# Designing an antibody Fv against a CNKSR3-like protein

The target is connector enhancer of kinase suppressor of ras 3-like, from Camelidae, possibly a single domain of it. The site is a mostly helical surface rich in acidic side chains, with adjoining loops.

Target sequence: MAQSFRLFQGDPTVTSSPTEVRAWIEELDYSFLVYGEKFERAEINGEKLHDITRQKLNELGIIRTDHQDIILKAVANIYKKNKVEQQAMQREDQCVRISK

Starting Fv: VH: DVQLQESGPSLVKPSQTLSLTCSVTGDSIFNREISWIRKFPGNRLEYMGYVNFLDKTGYNPSLKSRISITRDTSKNQYYLDLNSVTTEDTATYYCANFFGTYWGQGTLVTVSA VL: DIVLTQSPATLSVTPGNSVSLSCRASQSVGDYLHWYQQKSHESPRLLIKYGSTLESGIPSRFSGSGSGTDFTLSINSVETEDFGMYFCQQRRSENPTFGGGTKLEIK

Predicted starting complex, target first:
């Protein structure tokens, strides 16, 4: 139970460290190594990553819109996956709650 | 937990195509990069290439004319094809995630006439 | 290609002693140098990332240092489970490369 939040290494969570976020963004494309360094220096943790906006990417110096689109899509994919897992857990809880 | 497992033939004849599958259980490969690495007799490791979540590939220049790495997210599998093999391609083949925190067990492929 | 040269090729040590393994890059890789251990009959295991960051679950007797071209993996007070192969890998370029390995064996 204490390790339940480490479901898949590589995907950031709200508790991910800036170094873990760095590793994640560098996995998206090899040309993003410099972006990983920018994220780490700015101390972008998992919570800040989940709320990342195009404006924040501009402030970090990540100005290419095609690169911004890749990053924002990858963040959205993390959120979509977590929502599906949450819905599956809610259905499982409803099935388990059959005794009264 | 995430598990990776390589599968395919253990013996391939020279000039044929070596085809391997990396099957992933415990999570989806949709947002992932996988790499293929091989270990030669004598314990030398060689990075072969990758495919990432955008289906972009990168290949070791020494293999670029012969290698193809693909994936099928509906089957949660990655594939390695290596064309025109010689006895020098005899090795243990691994799939591994980006940082190498998960490796398959490896599969020995012998190229012999 | 970025060539990584590991030395020594073989290192014999009595358990309890400390050792250092060297990895030198043919050109700067910044901090994009990672260390792996491979024991007999096992798959490689990540030990150190970014030159000096200890991977979760790896004993604190392992440490890494260096940047640019010269890197060192140190094992303080070697234990019997530490014997095996050690590889460095650079990921600075799109074609990651491995060093030739150092075999750590019992003296």
């Amino acid at each position: 139970m204490a390790q339940s939040f480490r479901l898949f290494q590589g995907d950031p969570t709200v508790t991910s460290s800036p170094t873990e976020v760095r590793a994640w963004i560098e996995e998206l494309d090899y040309s993003f190594l410099v972006y990983g360094e920018k994220f780490e220096r700015a101390e972008i943790n998992g919570e800040k990553l989940h709320d990342i906006t195009r404006q924040k990417l501009n402030e970090l110096g990540i100005i290419r819109t095609d690169h911004q689109d890749i990053i924002l899509k990858a963040v959205a994919n993390i959120y979509k996956k977590n929502k599906v897992e949450q819905q599956a857990m809610q259905r499982e809880d409803q099935c388990v709650r059959i005794s009264k | 937990d995430v598990q990776l497992q390589e599968s395919g033939p253990s013996l391939v004849k020279p000039s044929q195509t070596l085809s391997l599958t990396c099957s992933v259980t415990g999570d989806s490969i949709f947002n992932r990069e996988i790499s293929w690495i091989r270990k030669f007799p004598g314990n030398r490791l060689e990075y072969m290439g990758y495919v990432n979540f955008l289906d972009k590939t990168g290949y070791n220049p020494s293999l670029k004319s012969r290698i193809s790495i693909t994936r099928d997210t509906s089957k949660n599998q990655y594939y390695l094809d290596l064309n025109s093999v010689t006895t020098e391609d005899t090795a243990t083949y691994y799939c591994a995630n980006f940082f190498g925190t998960y490796w398959g067990q490896g599969t020995l492929v012998t190229v012999s006439a | 290609d970025i060539v990584l040269t590991q030395s020594p090729a073989t290192l014999s040590v009595t358990p309890g002693n400390s050792v250092s393994l060297s990895c030198r890059a043919s050109q700067s890789v910044g901090d994009y140098l990672h260390w792996y251990q491979q024991k007999s009959h096992e798959s490689p295991r990540l030990l150190i990332k970014y030159g000096s960051t200890l991977e979760s679950g790896i004993p604190s007797r392992f440490s890494g240092s260096g940047s640019g071209t010269d890197f060192t993996l140190s094992i303080n007070s070697v234990e019997t489970e530490d014997f095996g192969m050690y590889f460095c890998q650079q990921r600075r370029s799109e074609n990651p490369t491995f060093g030739g390995g150092t075999k750590l064996e019992i003296k």

H: and L: mark the heavy and light chains, unprefixed residues belong to the target, and numbering is sequential along each chain. All structures and binding effects here are computed, and only experiments could confirm them. Each variant is built on and compared with the incumbent, the best design so far.

## Along the helix from T19 to E27

The first variant, H:F98Y, adds a hydroxyl to a CDR-H3 ring that rests against E26 and E27. It is predicted to bind better and becomes the incumbent. The tyrosine keeps the E27 contact, while H:D27 no longer sits near the like-charged E85 and H:L54 eases off I70. A more polar ring may suit the acidic surroundings, though no new bond accounts for the gain.

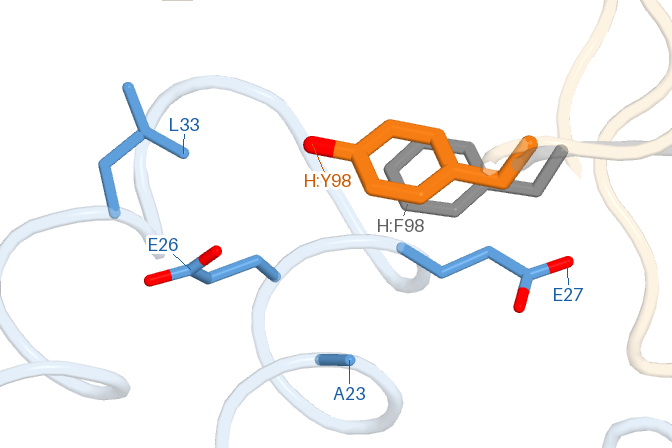
H:F98Y beside A23, E26, E27 and L33, with the old side chain gray, the new one orange and target residues blue. These views use one predicted model apiece and draw its polar contacts as dashes; the description keeps to bonds found in a majority of the models.

L:T53Y/L:R91I changes a CDR-L2 threonine that grazes T19 and a CDR-L3 arginine that grazes L33. The pair comes out behind in the prediction. L:Y53 lies against T19 and hydrogen-bonds to E40, while L:I91 remains marginal. Removing a positive charge near an acidic surface may outweigh the new contacts.

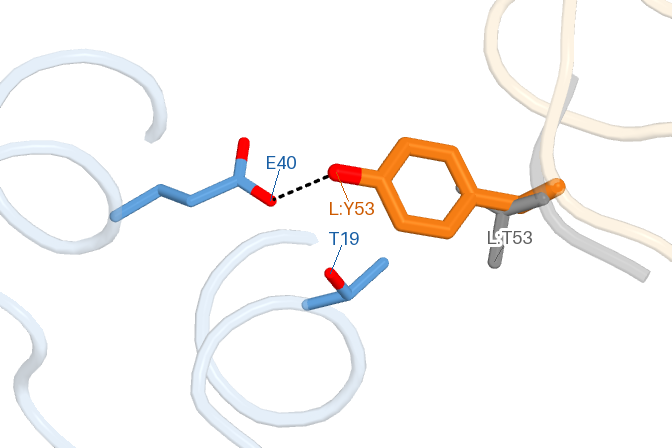
L:T53Y with T19 and E40.

H:E33K reverses the charge of a CDR-H1 residue that contacts E27 and shares a backbone hydrogen bond with it. This variant is predicted to bind worse. The lysine hydrogen-bonds to the E27 backbone, but the pose shifts: H:R32 loses its salt bridge to E27 and approaches K81, and L:Y32 lets go of E37. An apparently complementary charge seems to cost more elsewhere than it gains locally.

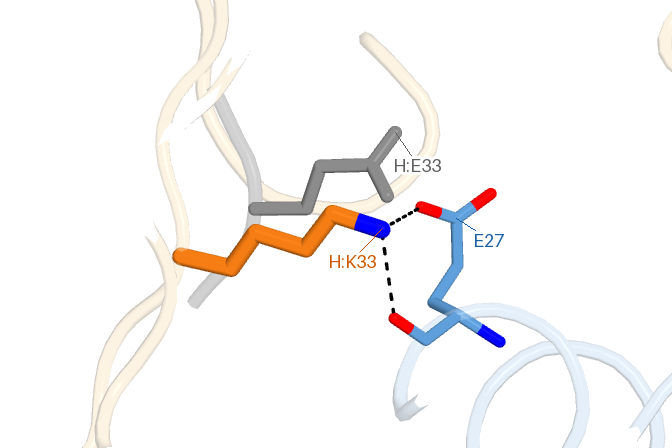
H:E33K with E27.

## CDR-L1, CDR-H2 and their neighbors

L:Y32R/L:R91I pairs the same CDR-L3 substitution with replacement of a well-connected CDR-L1 tyrosine. L:Y32 hydrogen-bonds to R22, E26, E37 and the L33 backbone, and lies against all four. The variant falls far behind in the prediction, with no reliable binding pose. Since the earlier L:R91I variant still docks, losing the tyrosine is the likelier cause.

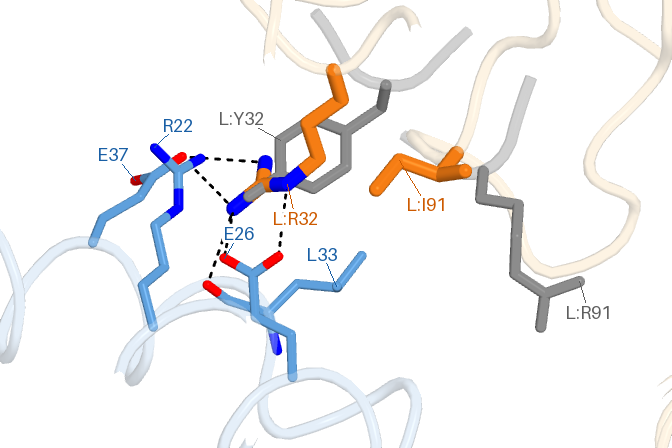
L:Y32R/L:R91I with R22, E26, L33 and E37.

In CDR-H2, H:N52M replaces an asparagine that hydrogen-bonds to the L28 backbone. It is predicted to bind much worse. Methionine presses against E27 and D29, and L:R92 loses its backbone hydrogen bond to Y30. A longer, nonpolar side chain is probably a poor trade for a compact hydrogen-bonding one between two carboxylates.

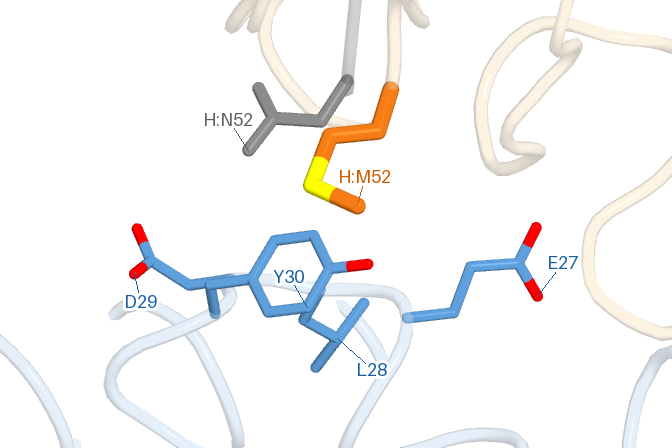
H:N52M with E27, L28, D29 and Y30.

H:Y102H/L:D31S alters a CDR-H3 tyrosine resting on Q9 and a CDR-L1 aspartate that forms a salt bridge with R22, albeit near the like-charged E40. The prediction puts it far behind. Neither new residue holds a steady contact, and L:Y32 loses its hold on E37 and its packing against R22. Either substitution could be responsible.

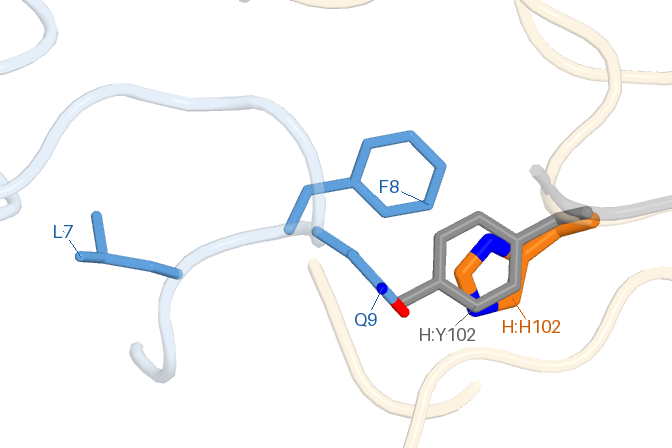
H:Y102H with L7, F8 and Q9.

H:R32H/L:E94V replaces a CDR-H1 arginine that forms salt bridges with D11 and E27, and a CDR-L3 glutamate that contacts Y30 and shares a backbone hydrogen bond with it. Predicted binding is worse. In a shifted pose, histidine hydrogen-bonds to D11 and touches E27, while valine keeps only the packing on Y30. A mostly neutral histidine probably cannot replace arginine between two acids, although its effect is not isolated.

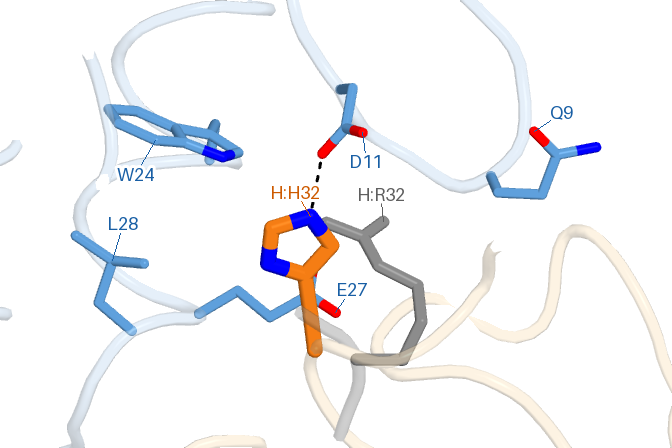
H:R32H with Q9, D11, W24, E27 and L28, the old binder superimposed on the new pose.

## CDR-H3 and CDR-H1 across the central helix

H:L54I/H:F99Y changes a CDR-H2 leucine that only brushes L28, D29 and I70, and a CDR-H3 phenylalanine seated on A23. It is predicted to bind far worse and yields no trustworthy pose. The added hydroxyl may not fit beside A23, but the branched isoleucine could also disturb its loop.

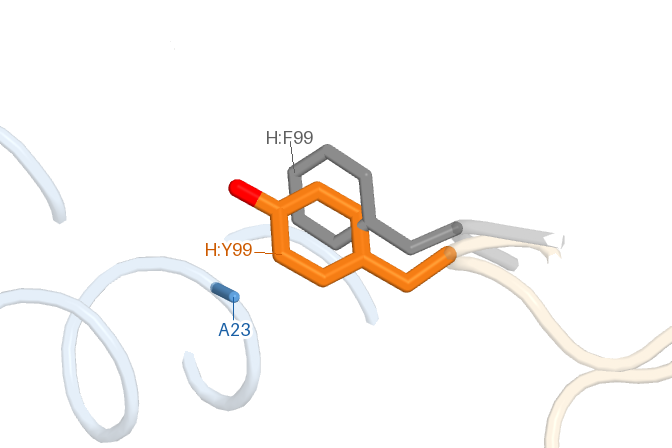
H:F99Y with A23.

H:Y98T/L:N95P removes the ring lying on E27 and puts proline at a CDR-L3 position with no steady target contact. This pair comes out far behind in the prediction, and its docking is uncertain. Threonine may leave a gap, proline may distort the loop, or both.

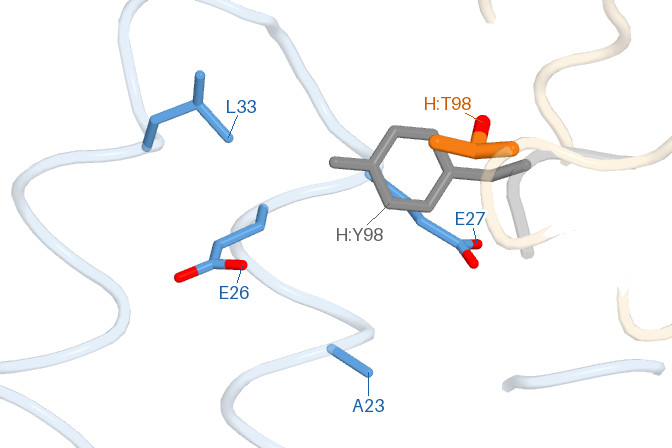
H:Y98T with A23, E26, E27 and L33.

H:E33Y/H:Y98F changes two residues touching E27, restoring the original phenylalanine at H:98. The variant is predicted to bind worse. Both rings contact E27, but the pose shifts, and the backbone hydrogen bond at H:33 and the H:R32 salt bridge to E27 disappear. This fits the earlier preference for H:Y98, though H:E33Y may contribute.

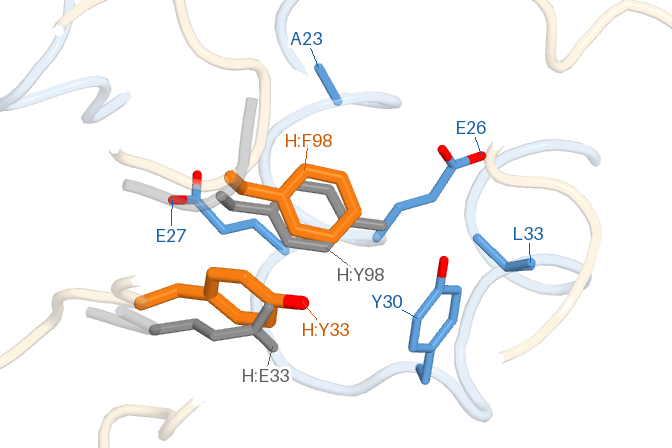
H:E33Y/H:Y98F with A23, E26, E27, Y30 and L33.

H:G26E/H:N31W changes two CDR-H1 residues: a glycine with no steady target contact and an asparagine that just reaches E27 and N77. It comes out ahead in the prediction, and both substitutions enter the incumbent. Tryptophan spreads over K73, A74 and N77, while H:E26 makes no steady contact. The gain comes even though H:R32 loses its salt bridge to E27 and H:E33 its contacts there. Burying this helical patch under a broad ring is the likely explanation, but neither substitution is tested alone.

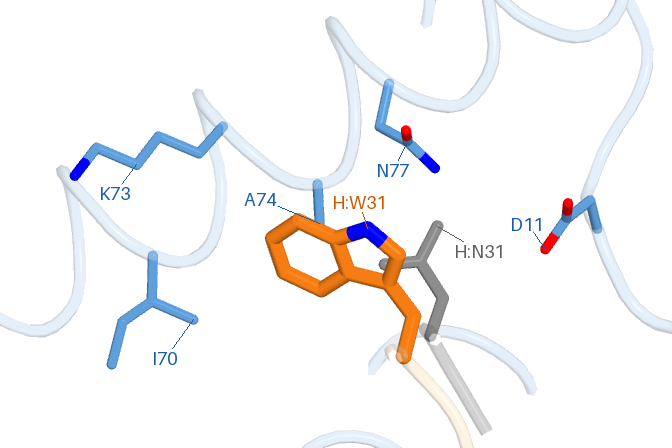
H:N31W with D11, I70, K73, A74 and N77.

## The light-chain rim and CDR-H3

L:T53E places a carboxylate where threonine grazes T19. It is predicted to bind worse. Glutamate makes fuller contact with T19, and H:W31 gains a hydrogen bond to N77, so the contacts do not explain the loss. Extra negative charge near an acidic surface is one possibility.

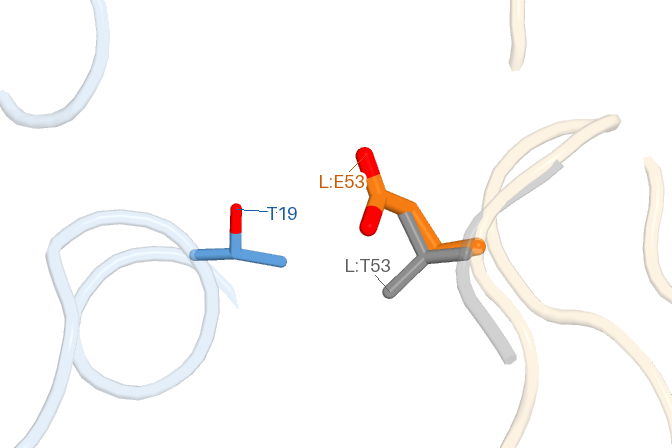
L:T53E with T19.

H:Y98D/L:Y50D exchanges two tyrosines for aspartates. H:Y98 lies on E27, while L:Y50 in CDR-L2 covers T19, R22 and E26 and hydrogen-bonds to E26. The variant lands far behind in the prediction, without a credible pose. Lost aromatic packing and repulsion from E26 and E27 probably act together.

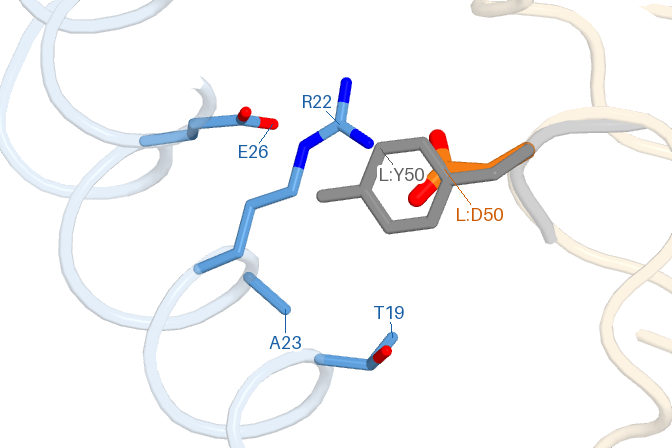
L:Y50D with T19, R22, A23 and E26, the variant superimposed on the earlier design's pose.

L:S93R/L:E94V changes a CDR-L3 serine that skims Y30 and the glutamate resting against it. It is predicted to bind worse. Arginine hardly engages Y30, valine keeps the packing, and neighboring L:R92 loses its backbone hydrogen bond to Y30. That lost bond may explain the decline. Both variants containing L:E94V trail, but each carries a second substitution.

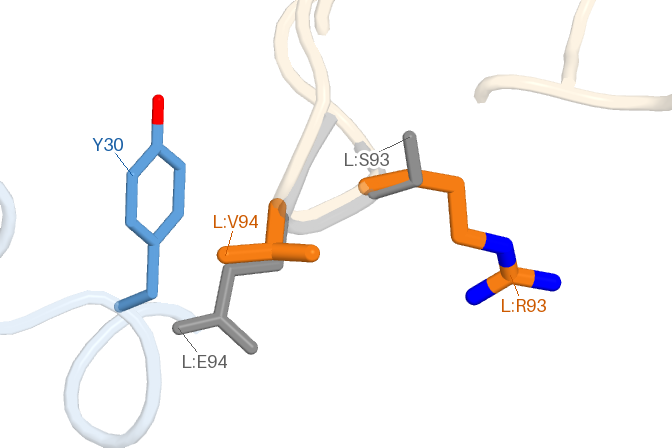
L:S93R/L:E94V with Y30.

H:F99L replaces the ring on A23 with a smaller aliphatic side chain. It comes out ahead in the prediction and becomes the incumbent. Leucine only brushes A23, and L:Y32 releases E26, but H:R32 regains its E27 salt bridge and hydrogen-bonds to the G10 backbone. Less bulk may let the heavy chain settle more favorably, which would also fit the poor result of the H:F99Y pair.

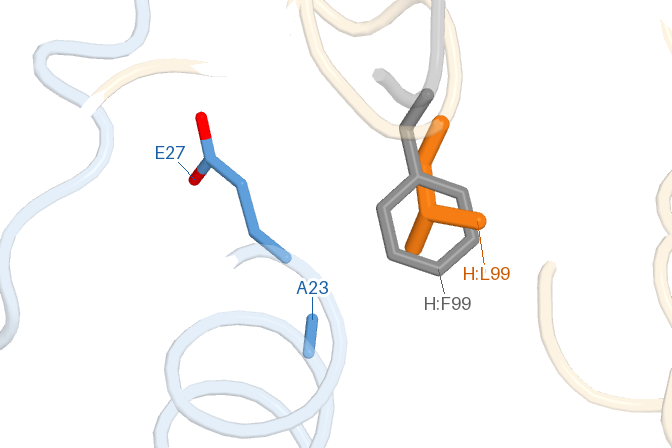
H:F99L with A23 and E27.

H:L99I/H:T101R changes that lightly touching leucine and a CDR-H3 threonine that has no steady contact in the incumbent. It is predicted to bind about as well, so the incumbent stays. Isoleucine likewise skims A23, and the arginine forms a salt bridge with E20. However, the H:D27 bridge to K81 and the H:R32 bonds to E27 and G10 are lost, so gains and losses appear to cancel.

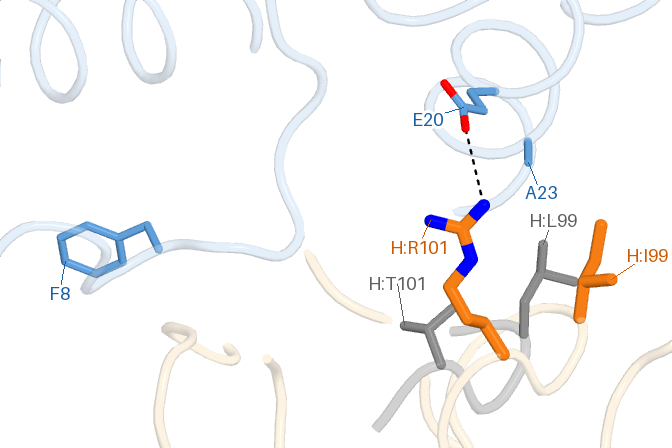
H:L99I/H:T101R with F8, E20 and A23.

## What the target wants

The best design carries H:G26E/H:N31W/H:F98Y/H:F99L. It is predicted to bind far better than the starting Fv, and its interface is modelled with confidence.

Final Fv: VH: DVQLQESGPSLVKPSQTLSLTCSVTEDSIFWREISWIRKFPGNRLEYMGYVNFLDKTGYNPSLKSRISITRDTSKNQYYLDLNSVTTEDTATYYCANYLGTYWGQGTLVTVSA VL: DIVLTQSPATLSVTPGNSVSLSCRASQSVGDYLHWYQQKSHESPRLLIKYGSTLESGIPSRFSGSGSGTDFTLSINSVETEDFGMYFCQQRRSENPTFGGGTKLEIK

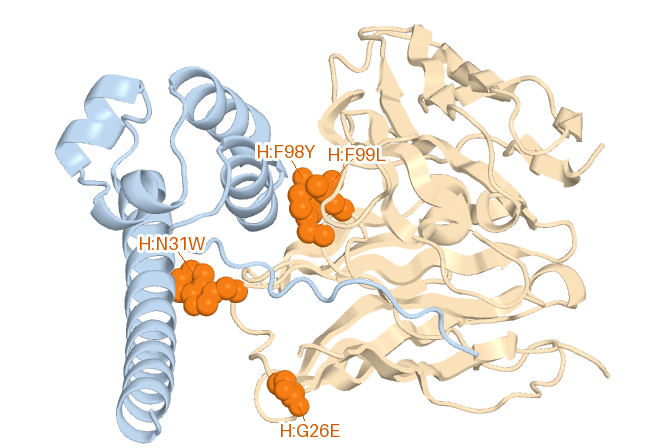
The final complex, with the target pale blue, the binder pale orange and side chains that differ from the start as orange spheres.

The predictions favor tyrosines along the central helix, where they combine packing with hydrogen bonds. In the final model H:Y98 covers A23, E26 and E27, and both it and L:Y50 hydrogen-bond to E26. L:Y32 ties together R22, L33 and E37. A broad ring at H:31 appears to suit K73, A74 and N77, whereas A23 is better served by leucine than phenylalanine at H:99.

The favored design also keeps specific polar partners: H:R32 with D11 and E27, L:D31 with R22, and the small H:N52, now hydrogen-bonded to D29. H:E33 stays against E27 and L:E94 against Y30, with L:R92 making a backbone hydrogen bond to Y30.

The predictions disfavor stripping out the central tyrosines, placing methionine at H:52, or adding acids at L:53 or facing E26 and E27. Adding positive charge is no general remedy on this acidic surface, because a new contact seems to help only when it outweighs those it disturbs.